# Changes to an antibody Fv against type I restriction endonuclease subunit M

The binder covers a surface built mainly from the target's strands, bordered by helix and loop residues and the end of the chain. The target is type I restriction endonuclease subunit M from Methylophilaceae, possibly a single domain of it.

Target sequence: MITATLKEHCDAHQLNITPFIDQYAYKQWGELSLDDIAANNDELNEVAGHVLGKYNLPTGEDIYIETSWSDVERYTVVMFCGER

Starting Fv: VH: DVQLQESGPSLVKPSQTLSLTCSVTGDSISKRFWSWIRKFPGNRLEYMGYVFLEGKTKYNPSLKSRISITRDTSKNQYYLDLNSVTTEDTATYYCANGGFEYWGQGTLVTVSA VL: DIVLTQSPATLSVTPGNSVSLSCRASQSVSRYLHWYQQKSHESPRLLIKYASFKESGIPSRFRGRGRGTRFRLSINSVETEDFGMYFCQQTDGFPLTFGGGTKLEIK

This is the structural model for those sequences.
């Protein structure tokens, strides 16, 4: 899911976020510290967890791609840093 | 390294407008959410609102039409205006970015006759 | 508004012991719950974002967990520098809201 605010910005500037989604899908977490990268990778082994990738748009803004999962739900959100 | 600093009067009379400036260094304000938060006596924190891309704003309904948050990207500053203040608006006012990693030092504003 | 209820209001602890602070939301906020420390005459300091991600420079003795409506902040082996106020904050619903705080004080 992409937030409405980020989608409007991407449409207005003709930005394609697919390359960031592809990096994230391959566990390339972007602009994180080595400790945060390791924490994400350890989290992937849990039955309930949360991972976060950080990326910079060509227009200069930072975004998060985050996934949260448990036995009752799983979701992924793409948003501006600071949006939520 | 991002730094924020609030400035403005420390004393405001009832019915007047409280006006504060947040000066930002170390990053452009044009790229992030920028917020105002206040802390009342007794440790209660209240989120007041934000300004974002293109000057888009969103305000706590508790403040209704009394609040205005604006920005000046050429000065790298953003502003709080709170009109028609009462003694209940006495608080320490903070500016912060939307992720709340960076806060100003806070400025106490007293509303008193 | 989403109400965050922090308990206890005050925790008295001897340095070296461990504590756990509670934050409960009036409705689910998913993982959009953050923890702050505020010492006297200082600004709030972000400790933990998204329930469990420690901010840069935060000691390993701090740990956050939870999702939905129930969240906890743990401090293992409390140090003298840890005394002060602790606030939770939700960013899932607007307006953003803070809890009433827990005061961590020396026993």
């Amino acid at each position: 899911m992409i937030t409405a605010t980020l989608k409007e910005h991407c449409d207005a500037h003709q930005l394609n976020i697919t390359p960031f989604i592809d990096q994230y899908a391959y566990k390339q977490w972007g602009e994180l510290s080595l400790d945060d990268i390791a924490a994400n990778n350890d989290e992937l082994n849990e039955v309930a967890g949360h991972v976060l990738g950080k990326y910079n748009l060509p227009t200069g803004e930072d975004i998060y791609i985050e996934t949260s999962w448990s036995d009752v739900e799983r979701y992924t959100v793409v948003m501006f840093c600071g949006e939520r | 390294d991002v730094q924020l600093q609030e400035s403005g009067p420390s004393l405001v009379k009832p019915s007047q407008t409280l006006s504060l400036t947040c000066s930002v260094t170390g990053d452009s304000i044009s790229k992030r959410f920028w917020s105002w938060i206040r802390k009342f006596p007794g440790n209660r924190l209240e989120y007041m609102g934000y300004v974002f891309l293109e000057g888009k704003t969103k305000y706590n309904p508790s403040l209704k039409s009394r609040i205005s948050i604006t920005r000046d990207t050429s000065k790298n500053q953003y502003y709080l205006d709170l009109n028609s203040v009462t003694t209940e608006d006495t608080a320490t006012y903070y500016c912060a970015n939307g992720g709340f990693e960076y806060w100003g030092q806070g400025t106490l504003v007293t509303v008193s006759a | 508004d989403i109400v965050l209820t922090q308990s206890p209001a005050t925790l008295s602890v001897t340095p070296g012991n461990s504590v756990s602070l509670s934050c409960r939301a009036s409705q689910s906020v998913s993982r959009y719950l953050h923890w702050y420390q505020q010492k006297s005459h200082e600004s709030p300091r972000l400790l933990i974002k998204y329930a469990s991600f420690k901010e840069s420079g935060i000691p390993s003795r701090f740990r956050g967990r939870g999702r939905g409506t129930r969240f906890r902040l743990s401090i293992n082996s409390v140090e003298t520098e840890d005394f002060g106020m602790y606030f939770c904050q939700q960013t899932d619903g607007f307006p953003l809201t803070f809890g009433g705080g827990t005061k961590l004080e020396i026993k």

All structures and effects on binding are computed, not measured. Numbering is sequential along each chain, and each candidate is made from, and compared with, the best design so far, called the incumbent.

## Heavy-chain Phe33Asn and Gly98Glu

The Phe33Asn/Gly98Glu candidate may well bind far less tightly than the starting design. Originally, Phe33 in CDR-H1 rests against target Gly82 and Glu83, while Gly98 in CDR-H3 grazes Gly82. The candidate cannot be placed reliably, so its contacts are unknown. Losing the ring or bringing a carboxylate near target Glu83 could be responsible.

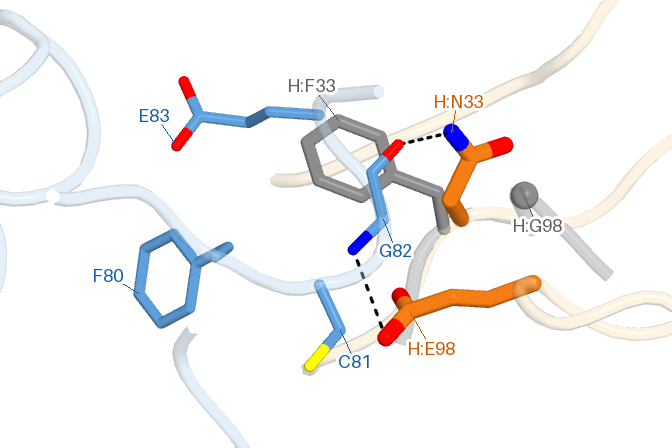
Heavy-chain Phe33Asn and Gly98Glu beside target Phe80 to Glu83, with old side chains gray, new ones orange and target residues blue. In every panel, a dashed line is a polar contact in that particular model; the text counts only contacts that most of the models share.

## Light-chain Tyr50Phe and Phe53Leu

With Tyr50Phe and Phe53Leu included, the binder is predicted to outbind the incumbent, and both are carried forward. In CDR-L2, Phe50 gives up the tyrosine's hydrogen bond to the target Arg84 backbone but still lies against His50, Leu52, Tyr64 and Met79. Leu53 retains only target Leu52, where phenylalanine also reached His50 and Val51. This largely nonpolar patch may suit a ring without a hydroxyl, although the contacts alone do not explain the gain.

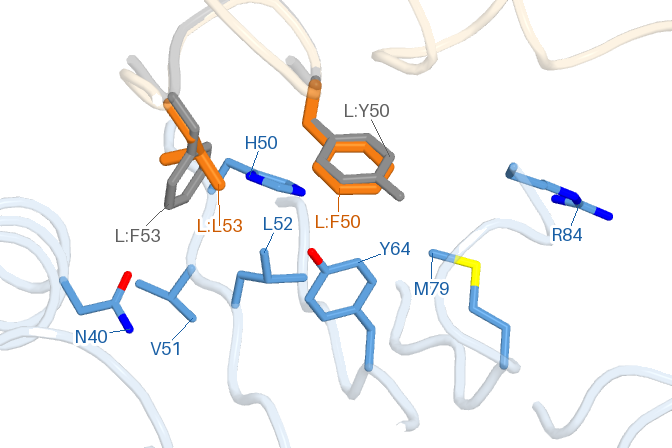
Light-chain Tyr50Phe and Phe53Leu with target His50, Leu52, Tyr64, Met79 and Arg84.

## Light-chain Tyr32Asp and Phe50Leu

Tyr32Asp with Phe50Leu is a probable severe impairment. In the incumbent, Tyr32 in CDR-L1 hydrogen-bonds to target Glu66 and lies against it and Arg84, while Phe50 covers the neighbouring nonpolar patch. No dependable binding geometry emerges. Two interface rings disappear together, and the aspartate may also repel Glu66.

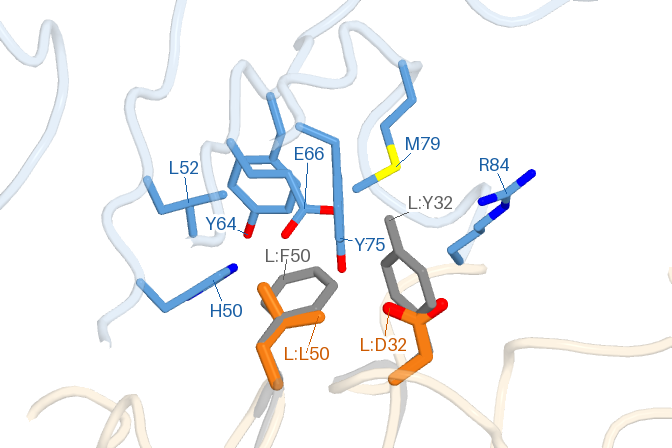
Light-chain Tyr32Asp and Phe50Leu, laid onto the earlier design's pose, with target Tyr64, Glu66, Met79 and Arg84.

## Heavy-chain Phe100Arg with light-chain Ser30Leu and Leu96Phe

Versus the incumbent, this candidate is probably the stronger binder, and all three changes are kept. Heavy-chain Phe100 has no stable contact, whereas Arg100 hydrogen-bonds to the target Arg84 backbone. Light-chain Leu30 skims target Tyr75 as serine did, and Phe96 in CDR-L3 just reaches Glu83.

Elsewhere, light-chain Asp92 gains a salt bridge to target Arg84 and light-chain Tyr32 reaches Met79, while heavy-chain Leu53 leaves Phe80. A firmer hold on the target's last residue plausibly helps, but no change can be credited individually.

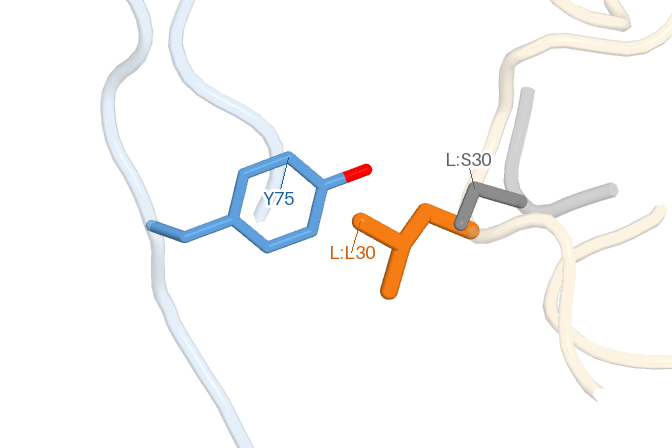
Light-chain Ser30Leu beside target Tyr75.

## Heavy-chain Gly98Asn with light-chain Leu30Ser and Leu53Phe

Predicted affinity for this candidate falls sharply. Heavy-chain Asn98 adds a hydrogen bond to the target Gly82 backbone, light-chain Phe53 regains Val51, and light-chain Ser30 still skims Tyr75. However, heavy-chain Lys31 loses its salt bridge to target Glu61, heavy-chain Phe33 leaves Gly82, and light-chain Tyr32 leaves Met79. Asparagine may displace its neighbours, though the two reversions could also contribute.

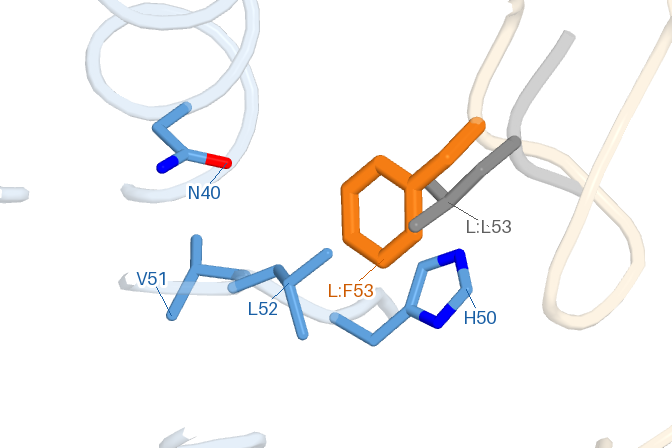
Light-chain Leu53Phe with target His50, Val51 and Leu52.

## Heavy-chain Leu53Glu and light-chain Tyr32Ile

The Leu53Glu/Tyr32Ile candidate may well bind much more weakly than the incumbent. Heavy-chain Leu53 in CDR-H2 normally sits against target His9 and Glu61, where a glutamate would face a like charge. Isoleucine cannot reproduce the hydrogen bond from light-chain Tyr32 to target Glu66. Both explanations are inferences, since the candidate's position on the target is uncertain.

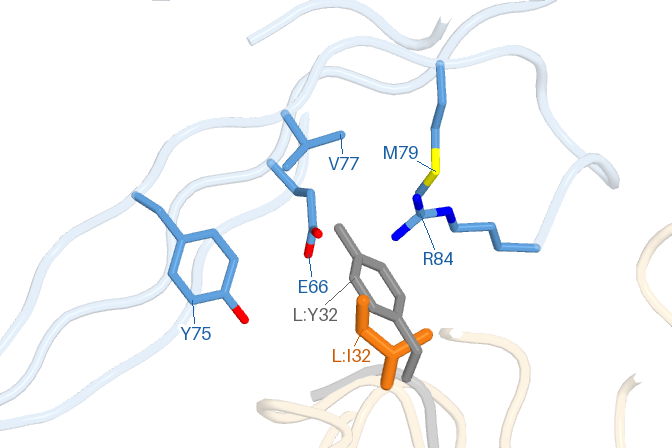
Light-chain Tyr32Ile, laid onto the earlier design's pose, with target Glu66, Met79 and Arg84.

## Heavy-chain Arg32Tyr and Phe33Pro

Carrying Arg32Tyr and Phe33Pro, the binder is expected to underperform the incumbent. Tyr32 trades the arginine's salt bridge to target Asp62 for a glancing contact with Cys81. Pro33 keeps Gly82 but loses Phe80 and Glu83. Neighbouring heavy-chain Lys31 also loses its hydrogen bond to the target Thr59 backbone and its packing against Gly60 and Glu61, suggesting that proline may reshape CDR-H1.

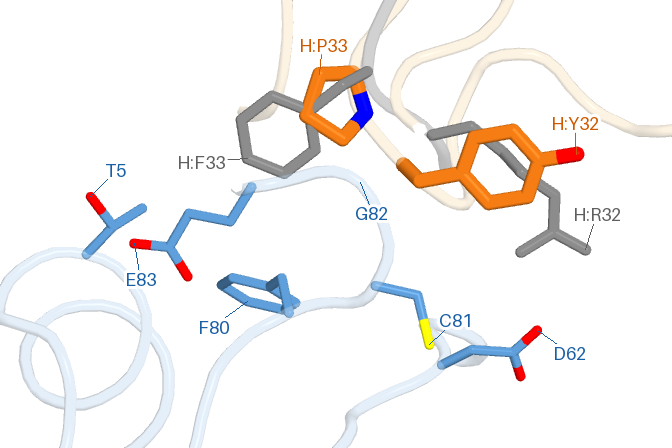
Heavy-chain Arg32Tyr and Phe33Pro with target Asp62 and Phe80 to Glu83.

## Heavy-chain Lys31Arg and Arg32Lys

Lys31Arg with Arg32Lys is a probable wash, and the incumbent stays. Arg31 reproduces the lysine's contacts with target Thr59, Gly60 and Glu61, including the salt bridge, so either long, basic side chain seems to fit. Lys32 makes no lasting contact, which suggests that the bridge to target Asp62 is dispensable.

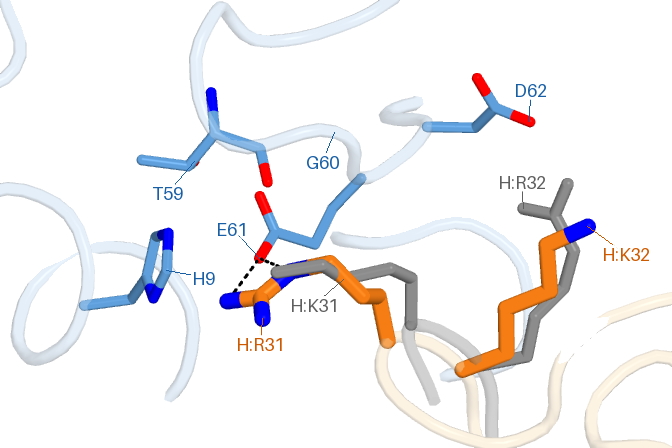
Heavy-chain Lys31Arg and Arg32Lys with target Thr59 to Asp62.

## Light-chain Tyr32Val and Thr91Tyr

Against the incumbent, the Tyr32Val/Thr91Tyr candidate is probably the weaker binder by a wide margin. Val32 keeps target Arg84 but loses Glu66 and Met79. Tyr91 in CDR-L3 lies against Glu83 and Arg84 without the threonine's hydrogen bond to the Arg84 backbone.

Heavy-chain Arg100 loses its bond to that backbone too, and light-chain framework Arg67 loses its bonds to target Ser68 and Trp69. Moving the bulk from position 32 to 91 apparently disturbs a wider polar network.

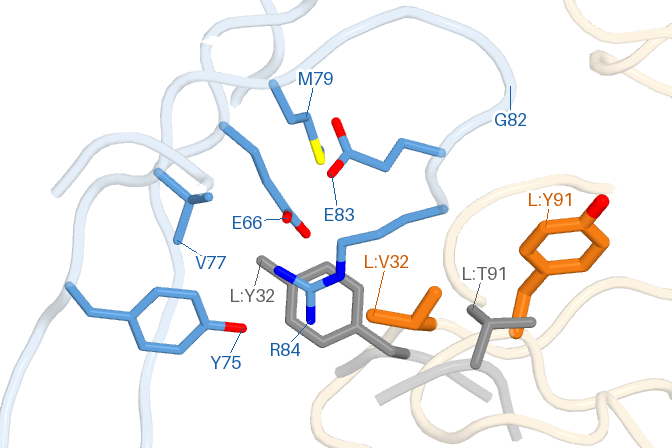
Light-chain Tyr32Val and Thr91Tyr with target Glu66, Met79, Glu83 and Arg84.

## Heavy-chain Arg32Lys and Gly98Ala with light-chain Leu30Ile

Predicted affinity for this candidate drops steeply. Locally, little differs: heavy-chain Lys32 keeps the bridge to target Asp62, heavy-chain Ala98 grazes Cys81 and Gly82, and light-chain Ile30 skims Tyr75. Farther away, heavy-chain Lys31 loses its bridge to target Glu61 and light-chain Arg67 its bond to Trp69. Because Arg32Lys was tolerated earlier, suspicion falls mainly on replacing glycine, although the contacts hardly explain so large a loss.

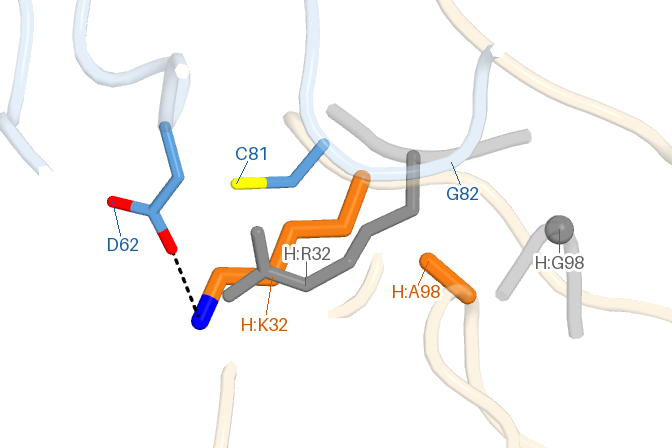
Heavy-chain Arg32Lys and Gly98Ala with target Asp62, Cys81 and Gly82.

## Heavy-chain Phe52Arg and light-chain Leu53Pro

The Phe52Arg/Leu53Pro candidate may well bind far less tightly than the incumbent. Heavy-chain Phe52 in CDR-H2 spans target Thr5 and Phe80, whereas Arg52 hydrogen-bonds to Thr5 and abandons Phe80. Light-chain Pro53 loses the leucine's contacts with His50 and Leu52. The bridges to target Glu61 and Asp62 also disappear, and heavy-chain Glu54 approaches the like-charged Glu8. The new hydrogen bond seems poor compensation.

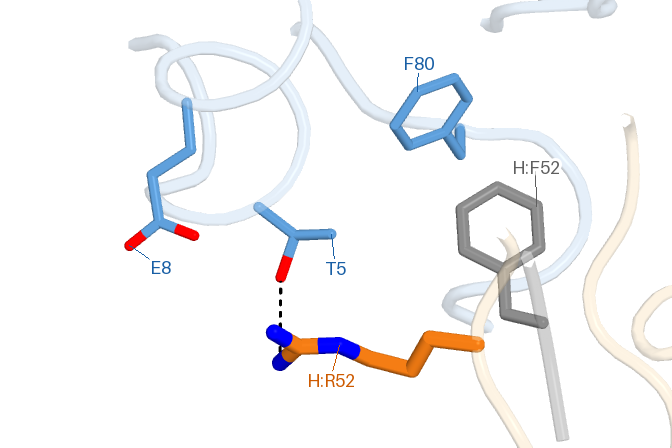
Heavy-chain Phe52Arg with target Thr5, Glu8 and Phe80.

## Heavy-chain Gly98Ile and Arg100Asp

With Gly98Ile and Arg100Asp present, the binder is expected to fall far short of the incumbent. Ile98 presses against target Cys81 and Gly82, while Asp100 loses the arginine's bond to the Arg84 backbone. Heavy-chain Lys31 lets go of target Glu61 and heavy-chain Phe33 of Gly82, much as with Gly98Asn. Crowding at position 98 and an acid near the target's acidic end may both contribute.

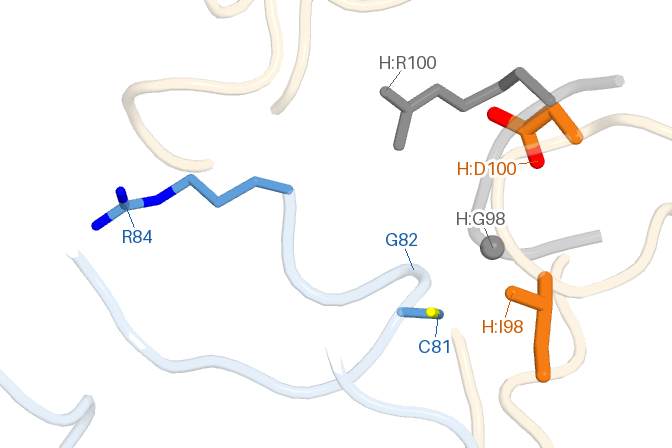
Heavy-chain Gly98Ile and Arg100Asp with target Cys81, Gly82 and Arg84.

## Heavy-chain Arg32His and Phe33Ile

Arg32His with Phe33Ile is a probable improvement and becomes the incumbent. His32 only brushes target Asp62, giving up the salt bridge. Ile33 holds Gly82 and Glu83 but not Phe80, and light-chain Tyr32 loses target Met79. These reduced contacts do not explain the gain. Unlike the candidate with proline, however, this one preserves the contacts of heavy-chain Lys31.

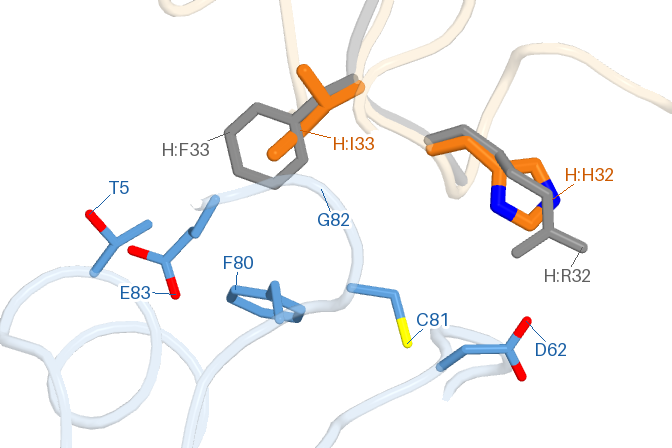
Heavy-chain Arg32His and Phe33Ile with target Asp62, Phe80, Gly82 and Glu83.

## Heavy-chain Phe52Asn and light-chain Leu30Glu

Versus the incumbent, this candidate is probably a much weaker binder. Heavy-chain Asn52 loses target Phe80 and scarcely reaches Thr5, while heavy-chain Leu53 leaves His9 and heavy-chain Lys31 leaves Gly60. Light-chain Glu30 keeps the leucine's contact with target Tyr75 and adds a hydrogen bond, and further light-chain bonds form to Gly49, His50 and Arg84. As with Phe52Arg, polar gains seem unable to replace the ring, although Glu30 may carry its own cost.

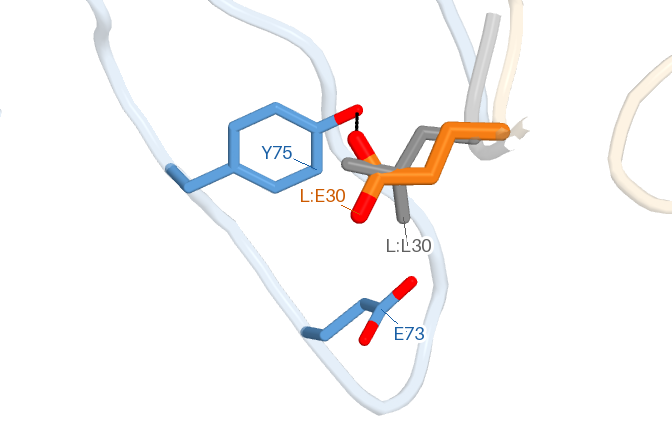
Light-chain Leu30Glu with target Glu73 and Tyr75.

## Light-chain Tyr32Asp and Phe96Leu

Predicted affinity for the Tyr32Asp/Phe96Leu candidate goes down markedly. Asp32 forms a salt bridge with target Arg84 but puts a negative charge beside Glu66, the tyrosine's hydrogen-bond partner. Leu96 loses the faint contact with Glu83. Light-chain framework Lys49 also loses its bond to target Tyr64, and heavy-chain Lys31 its bridge to Glu61. Since uncharged replacements at position 32 also accompany large losses, the missing tyrosine probably matters beyond any repulsion.

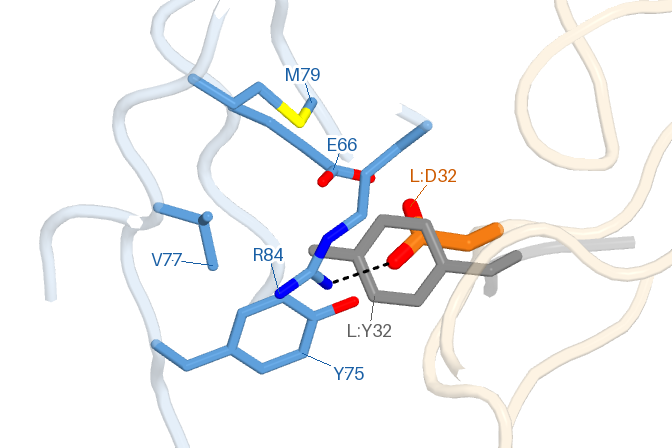
Light-chain Tyr32Asp with target Glu66 and Arg84.

## The final design and what the target favors

The best design carries heavy-chain Arg32His, Phe33Ile and Phe100Arg with light-chain Ser30Leu, Tyr50Phe, Phe53Leu and Leu96Phe. It is predicted to bind far better than the start, with a confidently modelled interface.

Final Fv: VH: DVQLQESGPSLVKPSQTLSLTCSVTGDSISKHIWSWIRKFPGNRLEYMGYVFLEGKTKYNPSLKSRISITRDTSKNQYYLDLNSVTTEDTATYYCANGGREYWGQGTLVTVSA VL: DIVLTQSPATLSVTPGNSVSLSCRASQSVLRYLHWYQQKSHESPRLLIKFASLKESGIPSRFRGRGRGTRFRLSINSVETEDFGMYFCQQTDGFPFTFGGGTKLEIK

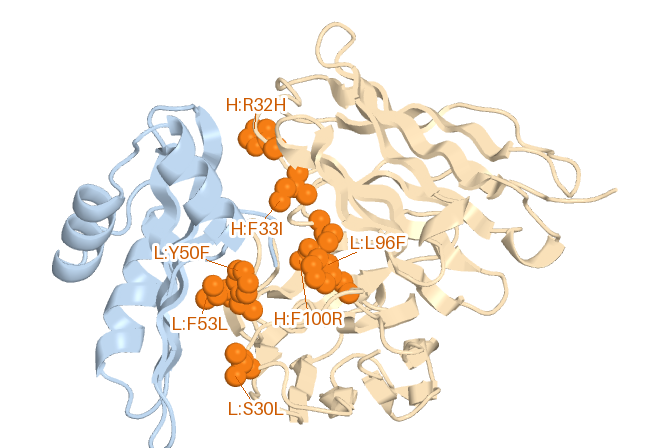
The final complex, with the target pale blue, the binder pale orange and side chains that differ from the start as orange spheres.

On the light chain, the predictions favor tyrosine at 32 against target Glu66 and Arg84, phenylalanine at 50 over His50, Leu52, Tyr64 and Met79, and leucine at 53 beside it. Light-chain Thr91 and Asp92 hold target Arg84, while framework Lys49 and Arg67 supply hydrogen bonds to Tyr64, Ser68 and Trp69.

On the heavy chain, they favor lysine or arginine at 31 facing target Glu61, a nonpolar side chain such as isoleucine at 33, phenylalanine at 52 against Thr5 and Phe80, glycine at 98, and arginine at 100 reaching the Arg84 backbone. A salt bridge to target Asp62 appears unnecessary.

Because changes come in groups, single-position preferences remain inferences. The predictions argue against replacing heavy-chain Gly98, heavy-chain Phe52 or light-chain Tyr32, placing proline in the contacting loops, and bringing acids near the target's glutamates. An added hydrogen bond or salt bridge seems not to repay the loss of these residues.